Mutating a nanobody against a Parabacteroides toxin

The target is a type II toxin-antitoxin system RelE/ParE family toxin from Parabacteroides.

Target sequence: MAKIIEWTPTAQHNIEQITFFYQPLSSLYTAKLIRLLKASIDLLETNPQLGFVEPLLESCQVCFRSLVVGYYKIVYWIDRDIIYIAHIFDCRQSPDKLKEIAN

Starting nanobody, numbered sequentially and not by an antibody scheme: EVQLVESGGGTVQPGGSLRLSCEVSGTTFGILSLGWDRQAPGKQRELVATISSKGSTDYADSVKGRFAISRDKDKNTVYLEMNNLKPEDTAVYYCDVLRFTLPNVEFFESWGQGTQVTVSS

Predicted structure:
């Protein structure tokens, strides 16, 4: 049974900032990136454990998983029938930035 | 819902030109980009040209300098001017719209039935 996708406010902000940054630089790249992110998130609906358990967030009560898409991680967790997209994380940043999600 | 109707395809000789048109109707909220994809037999679909909601254009390397995308906001029409056409440009060309809405994040991608472009000597 397919899961429902929910976006946290942080993840909404992440994708908004990504599109704001890249759209003026390359509308072609931005379109390809959004298509790839959408396709990857759609796969999670029927394959919720596709992402690996995120080792940088192992200390959290919530079990975060990450799915790598190009230079980004889709960081999410599963609660019953809902997949919560917690972060669209740029892997070119310091790993310390990812640990801030736990806070 | 967005509806897309492509036109302007046809058969031309190498070095020829064509102008494709795409009429866009329905909701226009959240448009991130409009563009043209193409798919030749046995090949994967390729995004060849985009125009952003603010008018920024971008092109695949294979068509850069030969193709030009433009938009007429008054007519809700997107154009693709194709010049110096080559046999490898032979494909079905699809107009596409990518929409992205907030605060409830939803991605919408729509495309039409396509229009055939054939470049033959």
């Amino acid at each position: 049974m397919a899961k429902i996708i929910e976006w946290t406010p942080t993840a909404q902000h992440n994708i908004e900032q990504i599109t704001f940054f890249y759209q003026p630089l390359s509308s072609l790249y931005t379109a390809k990136l959004i298509r790839l992110l959408k396709a990857s998130i759609d796969l999670l609906e029927t394959n919720p454990q596709l992402g690996f358990v995120e080792p940088l967030l192992e200390s959290c009560q919530v079990c975060f998983r990450s799915l790598v898409v190009g230079y980004y991680k889709i960081v999410y967790w599963i609660d019953r029938d809902i997949i919560y997209i917690a972060h669209i994380f740029d892997c070119r940043q310091s790993p310390d930035k990812l640990k801030e999600i736990a806070n | 819902e967005v509806q897309l109707v492509e036109s302007g395809g046809g058969t031309v000789q190498p070095g020829g030109s064509l102008r494709l048109s795409c009429e866009v109707s329905g909701t226009t909220f959240g448009i991130l980009s409009l563009g043209w994809d193409r798919q030749a037999p046995g090949k994967q679909r390729e995004l060849v040209a985009t125009i952003s909601s603010k008018g920024s254009t971008d092109y695949a390397d294979s068509v850069k300098g030969r193709f030009a995308i433009s938009r007429d906001k008054d007519k809700n029409t997107v154009y693709l001017e194709m010049n110096n056409l080559k046999p490898e440009d032979t494909a079905v060309y699809y107009c596409d719209v990518l929409r992205f809405t907030l605060p409830n994040v939803e991605f919408f991608e729509s495309w039409g039935q396509g229009t055939q472009v054939t470049v033959s000597s």

All structures and all gains or losses in binding described here are computed predictions, with no measurement to confirm them.

The first candidate puts Leu98Phe and Val105Thr into CDR3 of the starting nanobody, the initial template, and ranks worse. The binder's Leu98 lies against target Ala31 and Ile34, and its Val105 against target Trp7 and Gln12. After mutation the nanobody shifts, so that Phe98 meets target Lys32, Arg35 and Leu36, while Thr105 meets target Leu50. The new side chains may fit the original patches poorly, though their effects cannot be separated. Neither is kept.

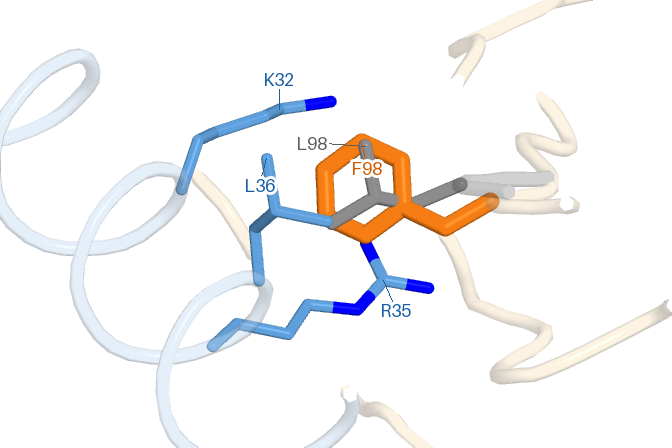
Leu98Phe near target Lys32, Arg35 and Leu36, with the binders overlaid and, as in all close-ups, the old side chain gray, the new one orange and target residues blue. In every panel, a dashed line is a polar contact in that particular model; the text goes by what most predictions agree on, which may be fewer bonds.

With Leu98Thr and Phe107His, predicted affinity decreases sharply. In the template, Phe107 reaches target Trp7, Ile15, Ile34 and Lys38, sharing Ile34 with the binder's Leu98. The candidate cannot be placed reliably on the target, so its contacts are unknown. A reasonable inference is that two more polar side chains make a poor cover for this largely hydrophobic surface.

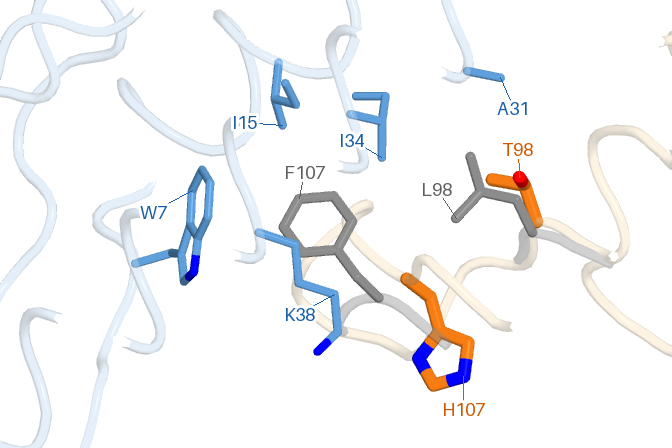
Phe107His and Leu98Thr, laid onto the template's pose, with target Trp7, Ile15, Ala31, Ile34 and Lys38.

Ser56Gln in CDR2 and Glu109Ile in CDR3 together rank better. Ser56 only grazes target Gln23, Pro24 and Ser27, whereas the longer glutamine rests against Pro24. Glu109 forms a salt bridge with target Arg35; isoleucine gives that up but lies along both Arg35 and Lys38. Arginine and lysine have hydrocarbon stems beneath their charged tips, which may explain why a nonpolar neighbor suits them. Either mutation could supply the gain, and both enter the template.

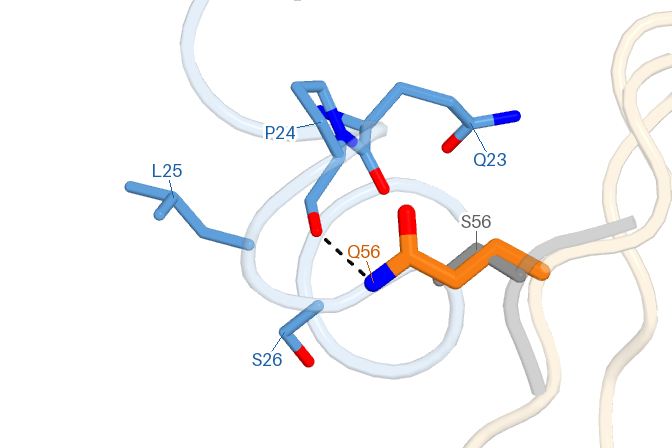
Ser56Gln with target Gln23, Pro24, Leu25 and Ser26.

Combining Tyr59Lys, Pro103Ala and Asn104Pro increases predicted affinity. Binder position 59 skims target Leu28 before and after, position 103 loses a faint contact with target Gln12, and position 104 has no lasting contact in either form. Nearby, however, the backbone of binder Leu102 gains a hydrogen bond to target Gln12. Proline restricts backbone geometry, so moving it along by one residue may reshape CDR3 in favor of that bond. All three mutations are carried forward.

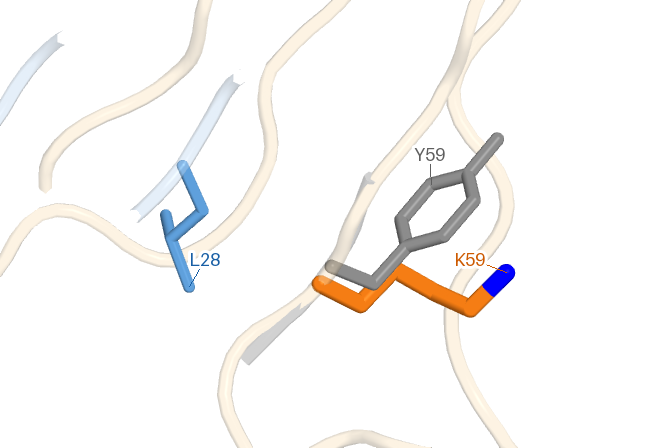
Tyr59Lys beside target Leu28.

A candidate carrying Ser33Gly in CDR1 and Val105Ile ranks far worse. The nanobody adopts a different pose. Position 105 leaves target Trp7, Gln12 and Ile15 for target Leu50, and position 33 trades slight contacts with target Gln23 and Ala31 for one with Arg35. Glycine may loosen CDR1, or isoleucine may be the wrong shape for valine's site. Even modest chemical changes can accompany a large rearrangement.

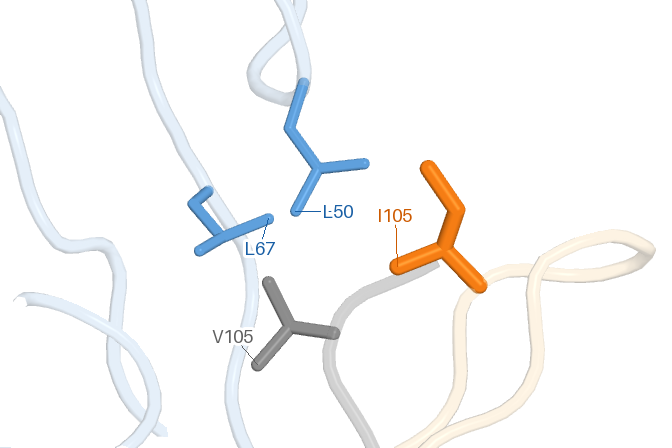
Val105Ile, with the binders overlaid, near target Leu50 and Leu67.

Ser33Tyr with Leu102Phe brings a large decrease in predicted affinity. Where serine makes only light contact, Tyr33 presses against target Ala31 and Arg35 and hydrogen-bonds to the arginine. Meanwhile the binder's Leu98 loses Ala31, suggesting that the ring crowds it out. Phe102 stays against target Glu16 but lacks leucine's backbone hydrogen bond to target Gln12. The added contacts, including one between binder Leu32 and target Thr19, apparently do not repay these losses.

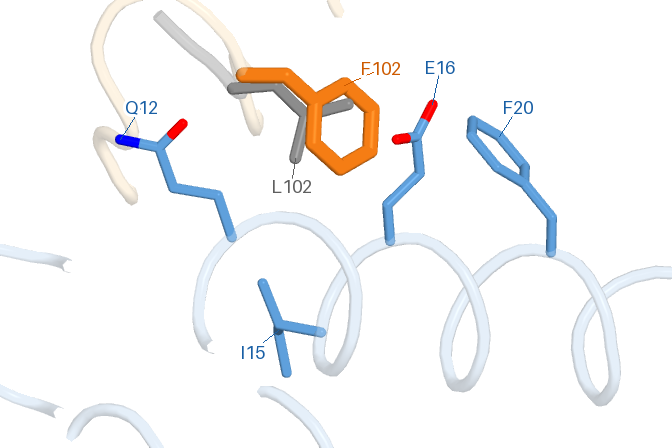
Leu102Phe with target Gln12, Ile15, Glu16 and Phe20.

Thr28Ile and Ser33Thr leave the ranking essentially unchanged. Binder position 28 does not engage the target with either side chain. Thr33 turns serine's marginal contacts into a hydrogen bond with target Gln23 and close contact with Ala31, and the backbone of binder Gln56 gains a hydrogen bond to target Ser27. A small hydroxyl-bearing residue thus seems tolerated at 33, but the extra contacts bring no clear benefit, and the template stays as it is.

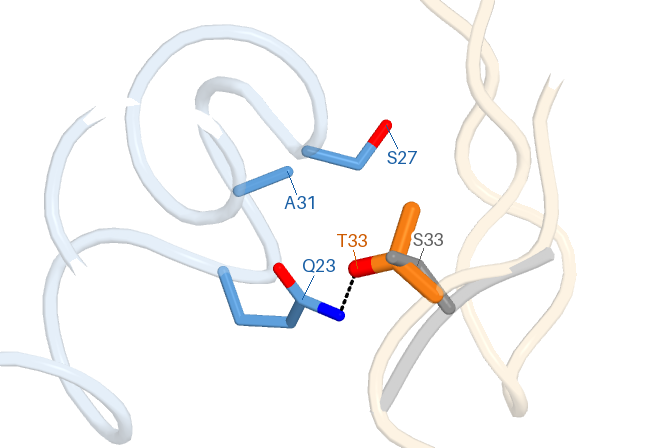
Ser33Thr with target Gln23, Ser27 and Ala31.

When Thr50Val, Leu102Pro and Ile109Ser are made together, the candidate ranks far worse. The binder's Thr50 nestles against target Ser27 and Leu28, hydrogen-bonding to the serine and to the leucine's backbone. Valine is similar in size but has no hydroxyl, and loses both bonds. Pro102 still touches target Glu16 without the backbone bond to Gln12, and Ser109 only brushes target Lys38, where isoleucine covers both it and Arg35. Losses in three separate places probably add up.

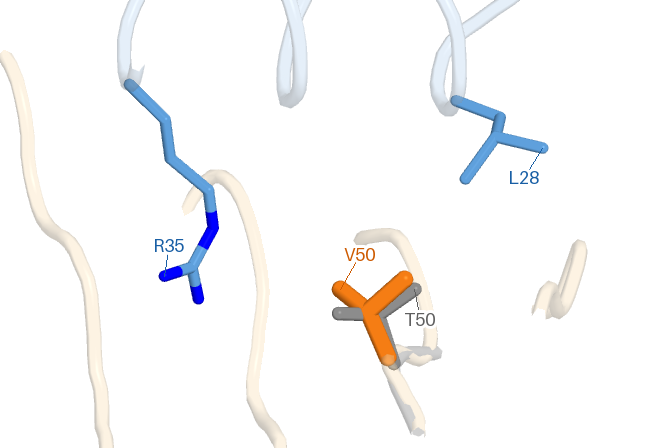
Thr50Val, with the binders overlaid, near target Leu28 and Arg35.

For Thr50Gln, Leu98Tyr and Val105Gly, predicted affinity decreases steeply. Although polar, Gln50 does not reproduce threonine's hydrogen bonds to target Ser27 and Leu28, so the exact placement of the hydroxyl probably matters. Tyr98 keeps target Ile34 but exchanges Ala31 for a hydrogen-bonded contact with Arg35. Gly105 replaces valine's side-chain contacts with a backbone-to-backbone bond to target Trp7. The nanobody shifts, and its Leu32 loses hold of target Gln23.

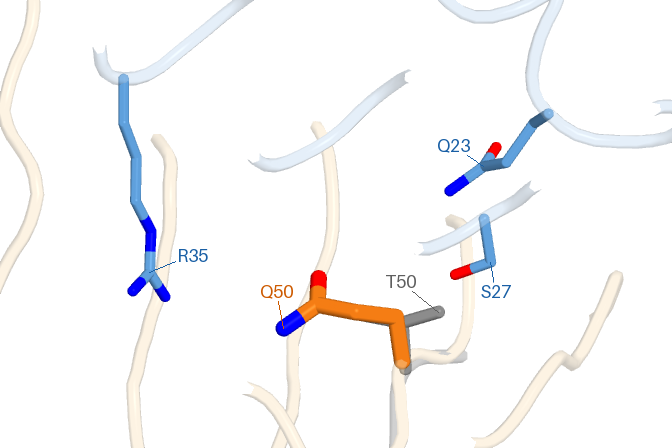
Thr50Gln, with the binders overlaid, near target Gln23, Ser27 and Arg35.

The combination of Gln56Thr, Phe107Ala and Ile109Glu ranks far worse. In the template, Gln56 hydrogen-bonds to target Ser27, Phe107 spans target Trp7, Ile15, Ile34 and Lys38, and Ile109 rests on target Arg35 and Lys38. No dependable pose emerges for the candidate. Since the starting nanobody accommodates Glu109, removal of the phenylalanine ring is a likelier cause than that reversion, though it is not tested alone.

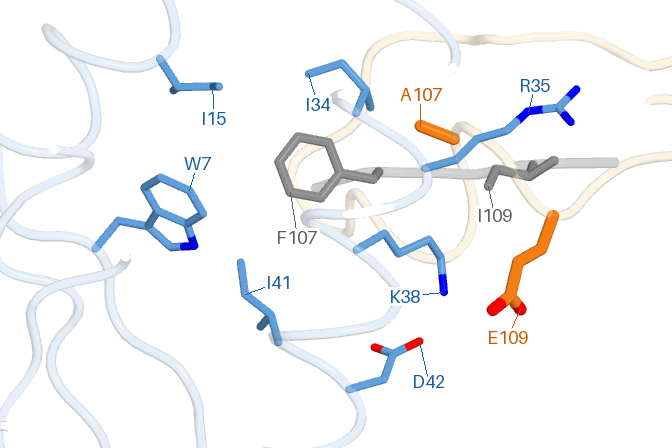
Phe107Ala and Ile109Glu, laid onto the template's pose, with target Trp7, Ile15, Ile34, Arg35 and Lys38.

Pairing Phe100His with Ile109Tyr greatly decreases predicted affinity. The template's Phe100 lies against target Ile15 and Thr19, and its Ile109 against target Arg35 and Lys38. Histidine may be too polar for the first site, or tyrosine too bulky for the second. The candidate's placement is too uncertain for contacts to settle the question.

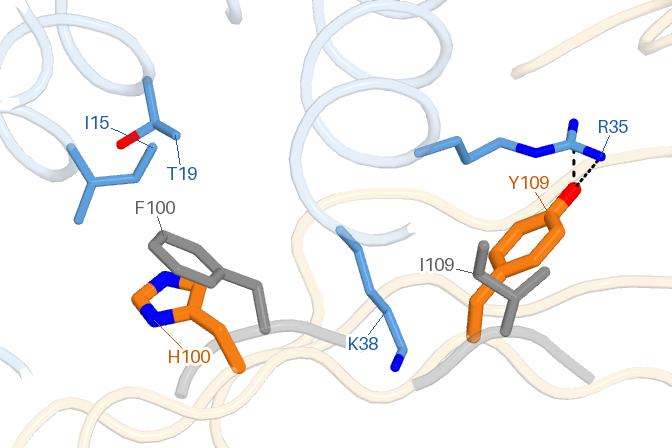
Ile109Tyr and Phe100His with target Ile15, Thr19, Arg35 and Lys38.

Ile51Phe, Phe100Ser and Phe107Leu yield a candidate that ranks far worse. Binder position 51 loses only a marginal contact with target Ser27. Ser100 hydrogen-bonds to target Gln12 instead of covering Ile15 and Thr19, and Leu107 retains target Trp7, Ile34 and Lys38 but also lets go of Ile15. Thinner hydrophobic cover may unsettle the loop, as binder Leu98 loses target Ala31 and binder Leu102 loses its bond to Gln12.

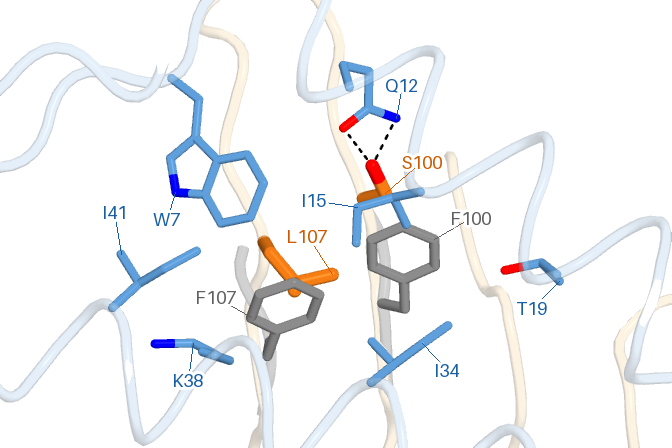
Phe107Leu and Phe100Ser with target Trp7, Gln12, Ile15, Thr19, Ile34 and Lys38.

With Asp58Met, Leu98Phe and Phe107Val, the ranking is far worse. The binder's Asp58 hydrogen-bonds to target Ser26 and the backbone of target Leu28, a role methionine is poorly equipped to fill. The other mutations enlarge one side chain and shrink another where both meet target Ile34. The candidate has no trustworthy pose, so lost polar bonds and a mismatched hydrophobic surface remain only plausible explanations.

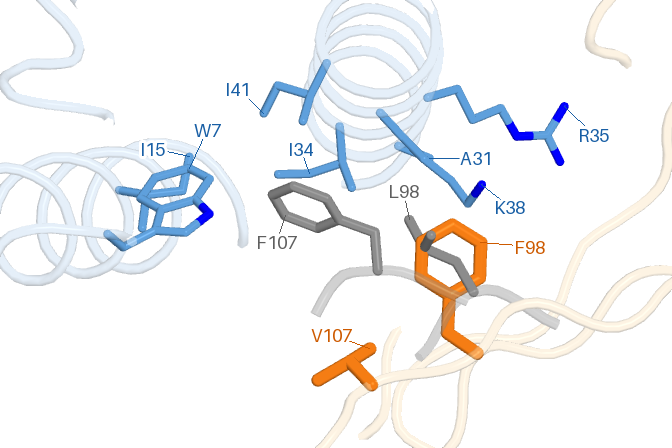
Phe107Val and Leu98Phe, laid onto the template's pose, with target Trp7, Ile15, Ala31, Ile34, Arg35 and Lys38.

Thr101Arg and Val105Leu increase predicted affinity. Binder position 101 makes no persistent contact before or after, and Leu105 keeps target Trp7 and Gln12 while losing Ile15. The backbone of binder Gln56 gains a hydrogen bond to target Ser27, but binder Phe100, Leu102 and Phe107 lose contact with target Ile15, Glu16 and Trp7, respectively. These contacts do not readily explain the gain. Leucine branches farther from the backbone than valine, threonine or isoleucine and may sit more comfortably, but the arginine could also contribute. Both mutations join the template.

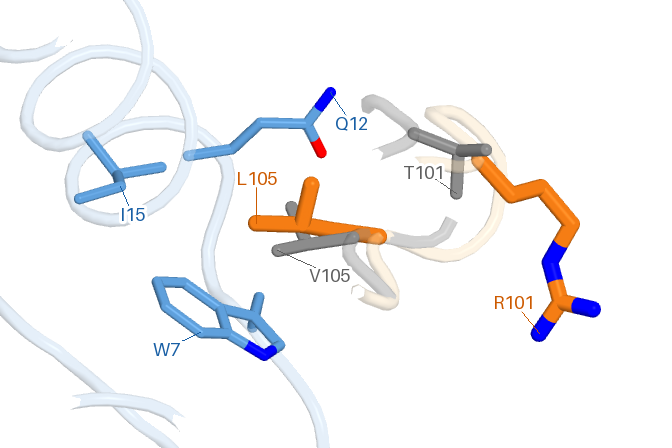
Val105Leu and Thr101Arg with target Trp7, Gln12 and Ile15.

A candidate with Leu32Val, Lys59Arg and Leu98Ser ranks far worse. The binder's Val32 keeps the backbone hydrogen bond to target Gln23 but loses leucine's snug fit against it, while position 59 still only skims target Leu28. Ser98 abandons target Ala31 and Ile34. Binder Phe100 regains target Ile15, and Phe107 regains target Trp7 and Lys38, yet shortening the two leucines seems to cost more than these contacts return.

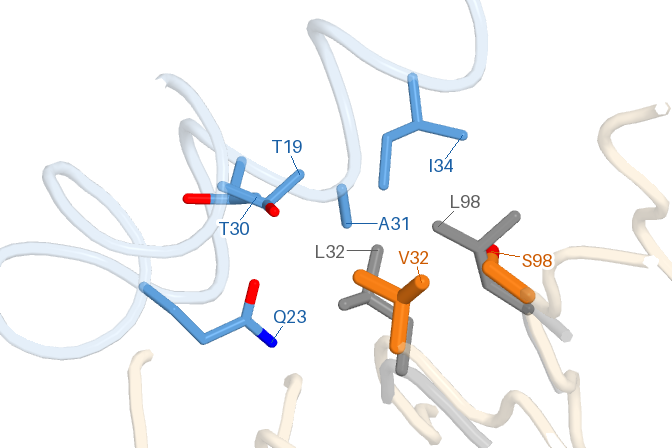
Leu32Val and Leu98Ser with target Thr19, Gln23, Thr30, Ala31 and Ile34.

After Leu98Pro and Phe107Gly, predicted affinity decreases greatly. The template's Leu98 covers target Ala31 and Ile34, and its Phe107 covers target Ile15 and Ile34. Proline constrains the backbone and glycine has no side chain, so the pair probably dismantles this hydrophobic patch, although no reliable complex is available to show it.

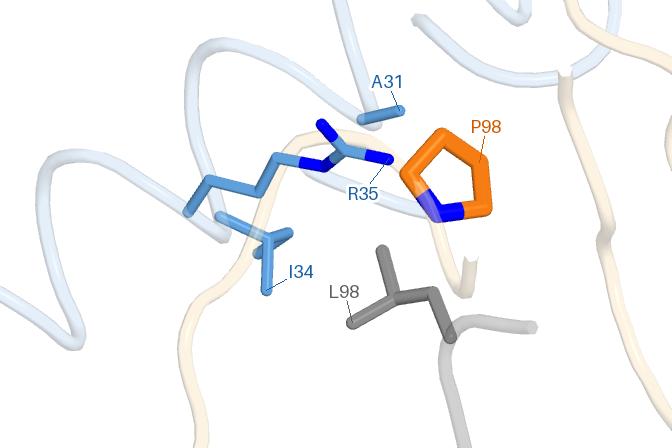
Leu98Pro, laid onto the template's pose, with target Ala31, Ile34 and Arg35.

Thr28Ile combined with Phe108Tyr ranks worse. Binder position 28 remains disengaged, and position 108 grazes target Lys38 with either ring, so the contacts offer no explanation. Thr28Ile also appears in the earlier candidate with an unchanged ranking, which casts some suspicion on the tyrosine, but both the partner mutation and the template differ.

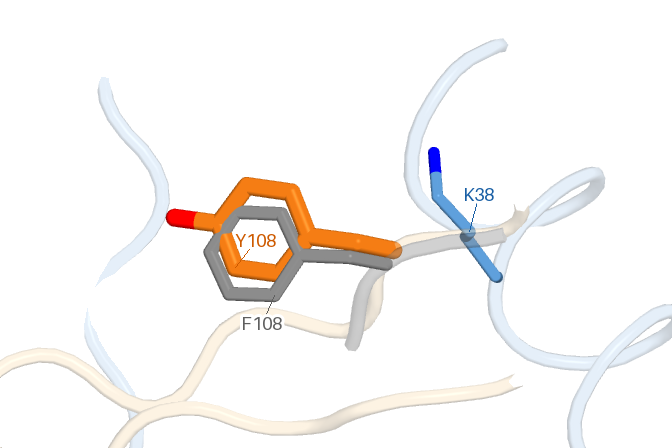
Phe108Tyr beside target Lys38.

Introducing Thr50Tyr and Phe107Tyr causes a large decrease in predicted affinity. The nanobody docks differently: Tyr50 meets target Arg35 in place of threonine's partners Ser27 and Leu28, and Tyr107 leaves target Ile15 and Ile34 to touch Leu36 and hydrogen-bond to Ser40. A large ring may not fit threonine's site, and an added hydroxyl may be unwelcome between the target's isoleucines.

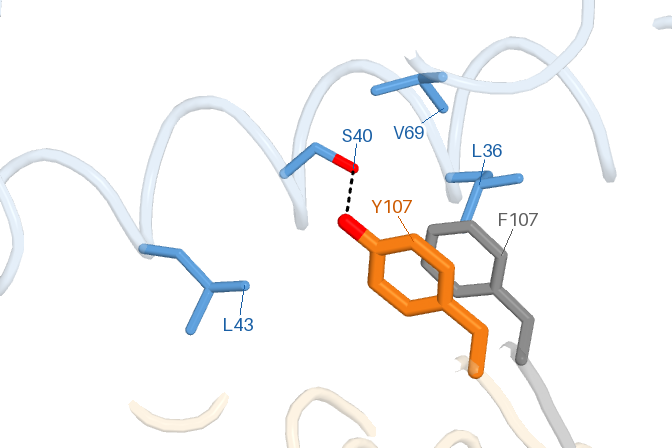
Phe107Tyr, with the binders overlaid, near target Leu36, Ser40, Leu43 and Val69.

Ser33Lys and Ile109Thr together rank far worse. The template's Ser33 sits lightly by target Gln23 and Ala31, and its Ile109 lies along target Arg35 and Lys38. The candidate's position cannot be determined with confidence. Lysine might crowd the interface and bring positive charge near Arg35, while threonine offers less nonpolar surface than isoleucine. Neither is adopted.

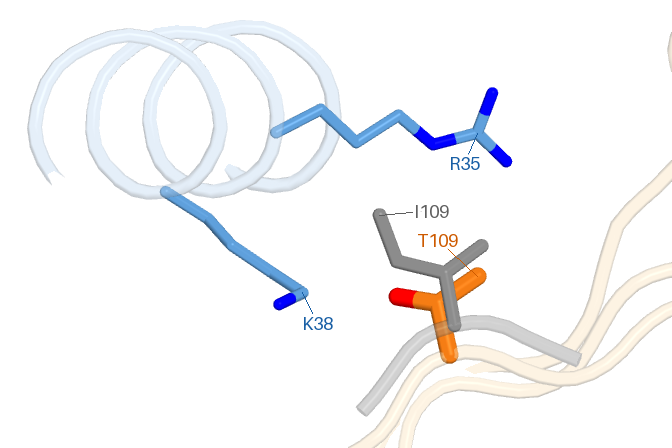
Ile109Thr, laid onto the template's pose, with target Arg35 and Lys38.

The best design overall is the template carrying Ser56Gln, Tyr59Lys, Thr101Arg, Pro103Ala, Asn104Pro, Val105Leu and Glu109Ile. It ranks far better than the starting nanobody, and its interface is predicted with confidence.

Final sequence: EVQLVESGGGTVQPGGSLRLSCEVSGTTFGILSLGWDRQAPGKQRELVATISSKGQTDKADSVKGRFAISRDKDKNTVYLEMNNLKPEDTAVYYCDVLRFRLAPLEFFISWGQGTQVTVSS

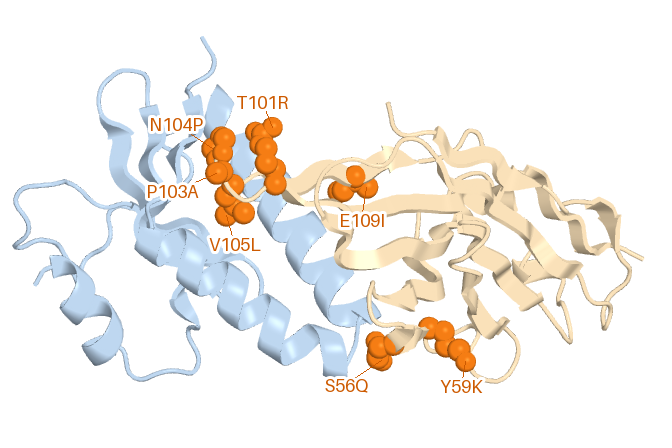
The whole final complex, with the target pale blue, the binder pale orange and side chains that differ from the start as orange spheres.

Because every candidate changes several residues, the preferences at single positions are inferences. The predictions favor a hydrophobic center in which binder Leu98 and Phe107 cover target Ile15, Ala31 and Ile34. Every candidate that replaces either ranks worse, whether the substitute is smaller, larger or more polar. Beside this center, they favor leucine at binder position 105, against target Trp7 and Gln12, and isoleucine at 109, along target Arg35 and Lys38. That arginine still forms salt bridges with binder Asp37 and Asp96 and touches binder Leu47, none of which is varied.

Along target residues 23 to 28, the favored side chains are mostly well-placed hydrogen-bond partners: binder Thr50, Gln56 and Asp58, supported by binder Leu32 against target Gln23. Binder position 33 appears to suit a small residue with a hydroxyl, either serine or threonine. In CDR3, proline at 104 instead of 103 accompanies a backbone bond from Leu102 to target Gln12.

The predictions argue against replacing the binder's Thr50, shortening its Leu32, making its Phe100 polar, or putting glycine or a long side chain at 33. Above all, they disfavor gaining new contacts at the expense of the hydrophobic center or the CDR2 hydrogen bonds.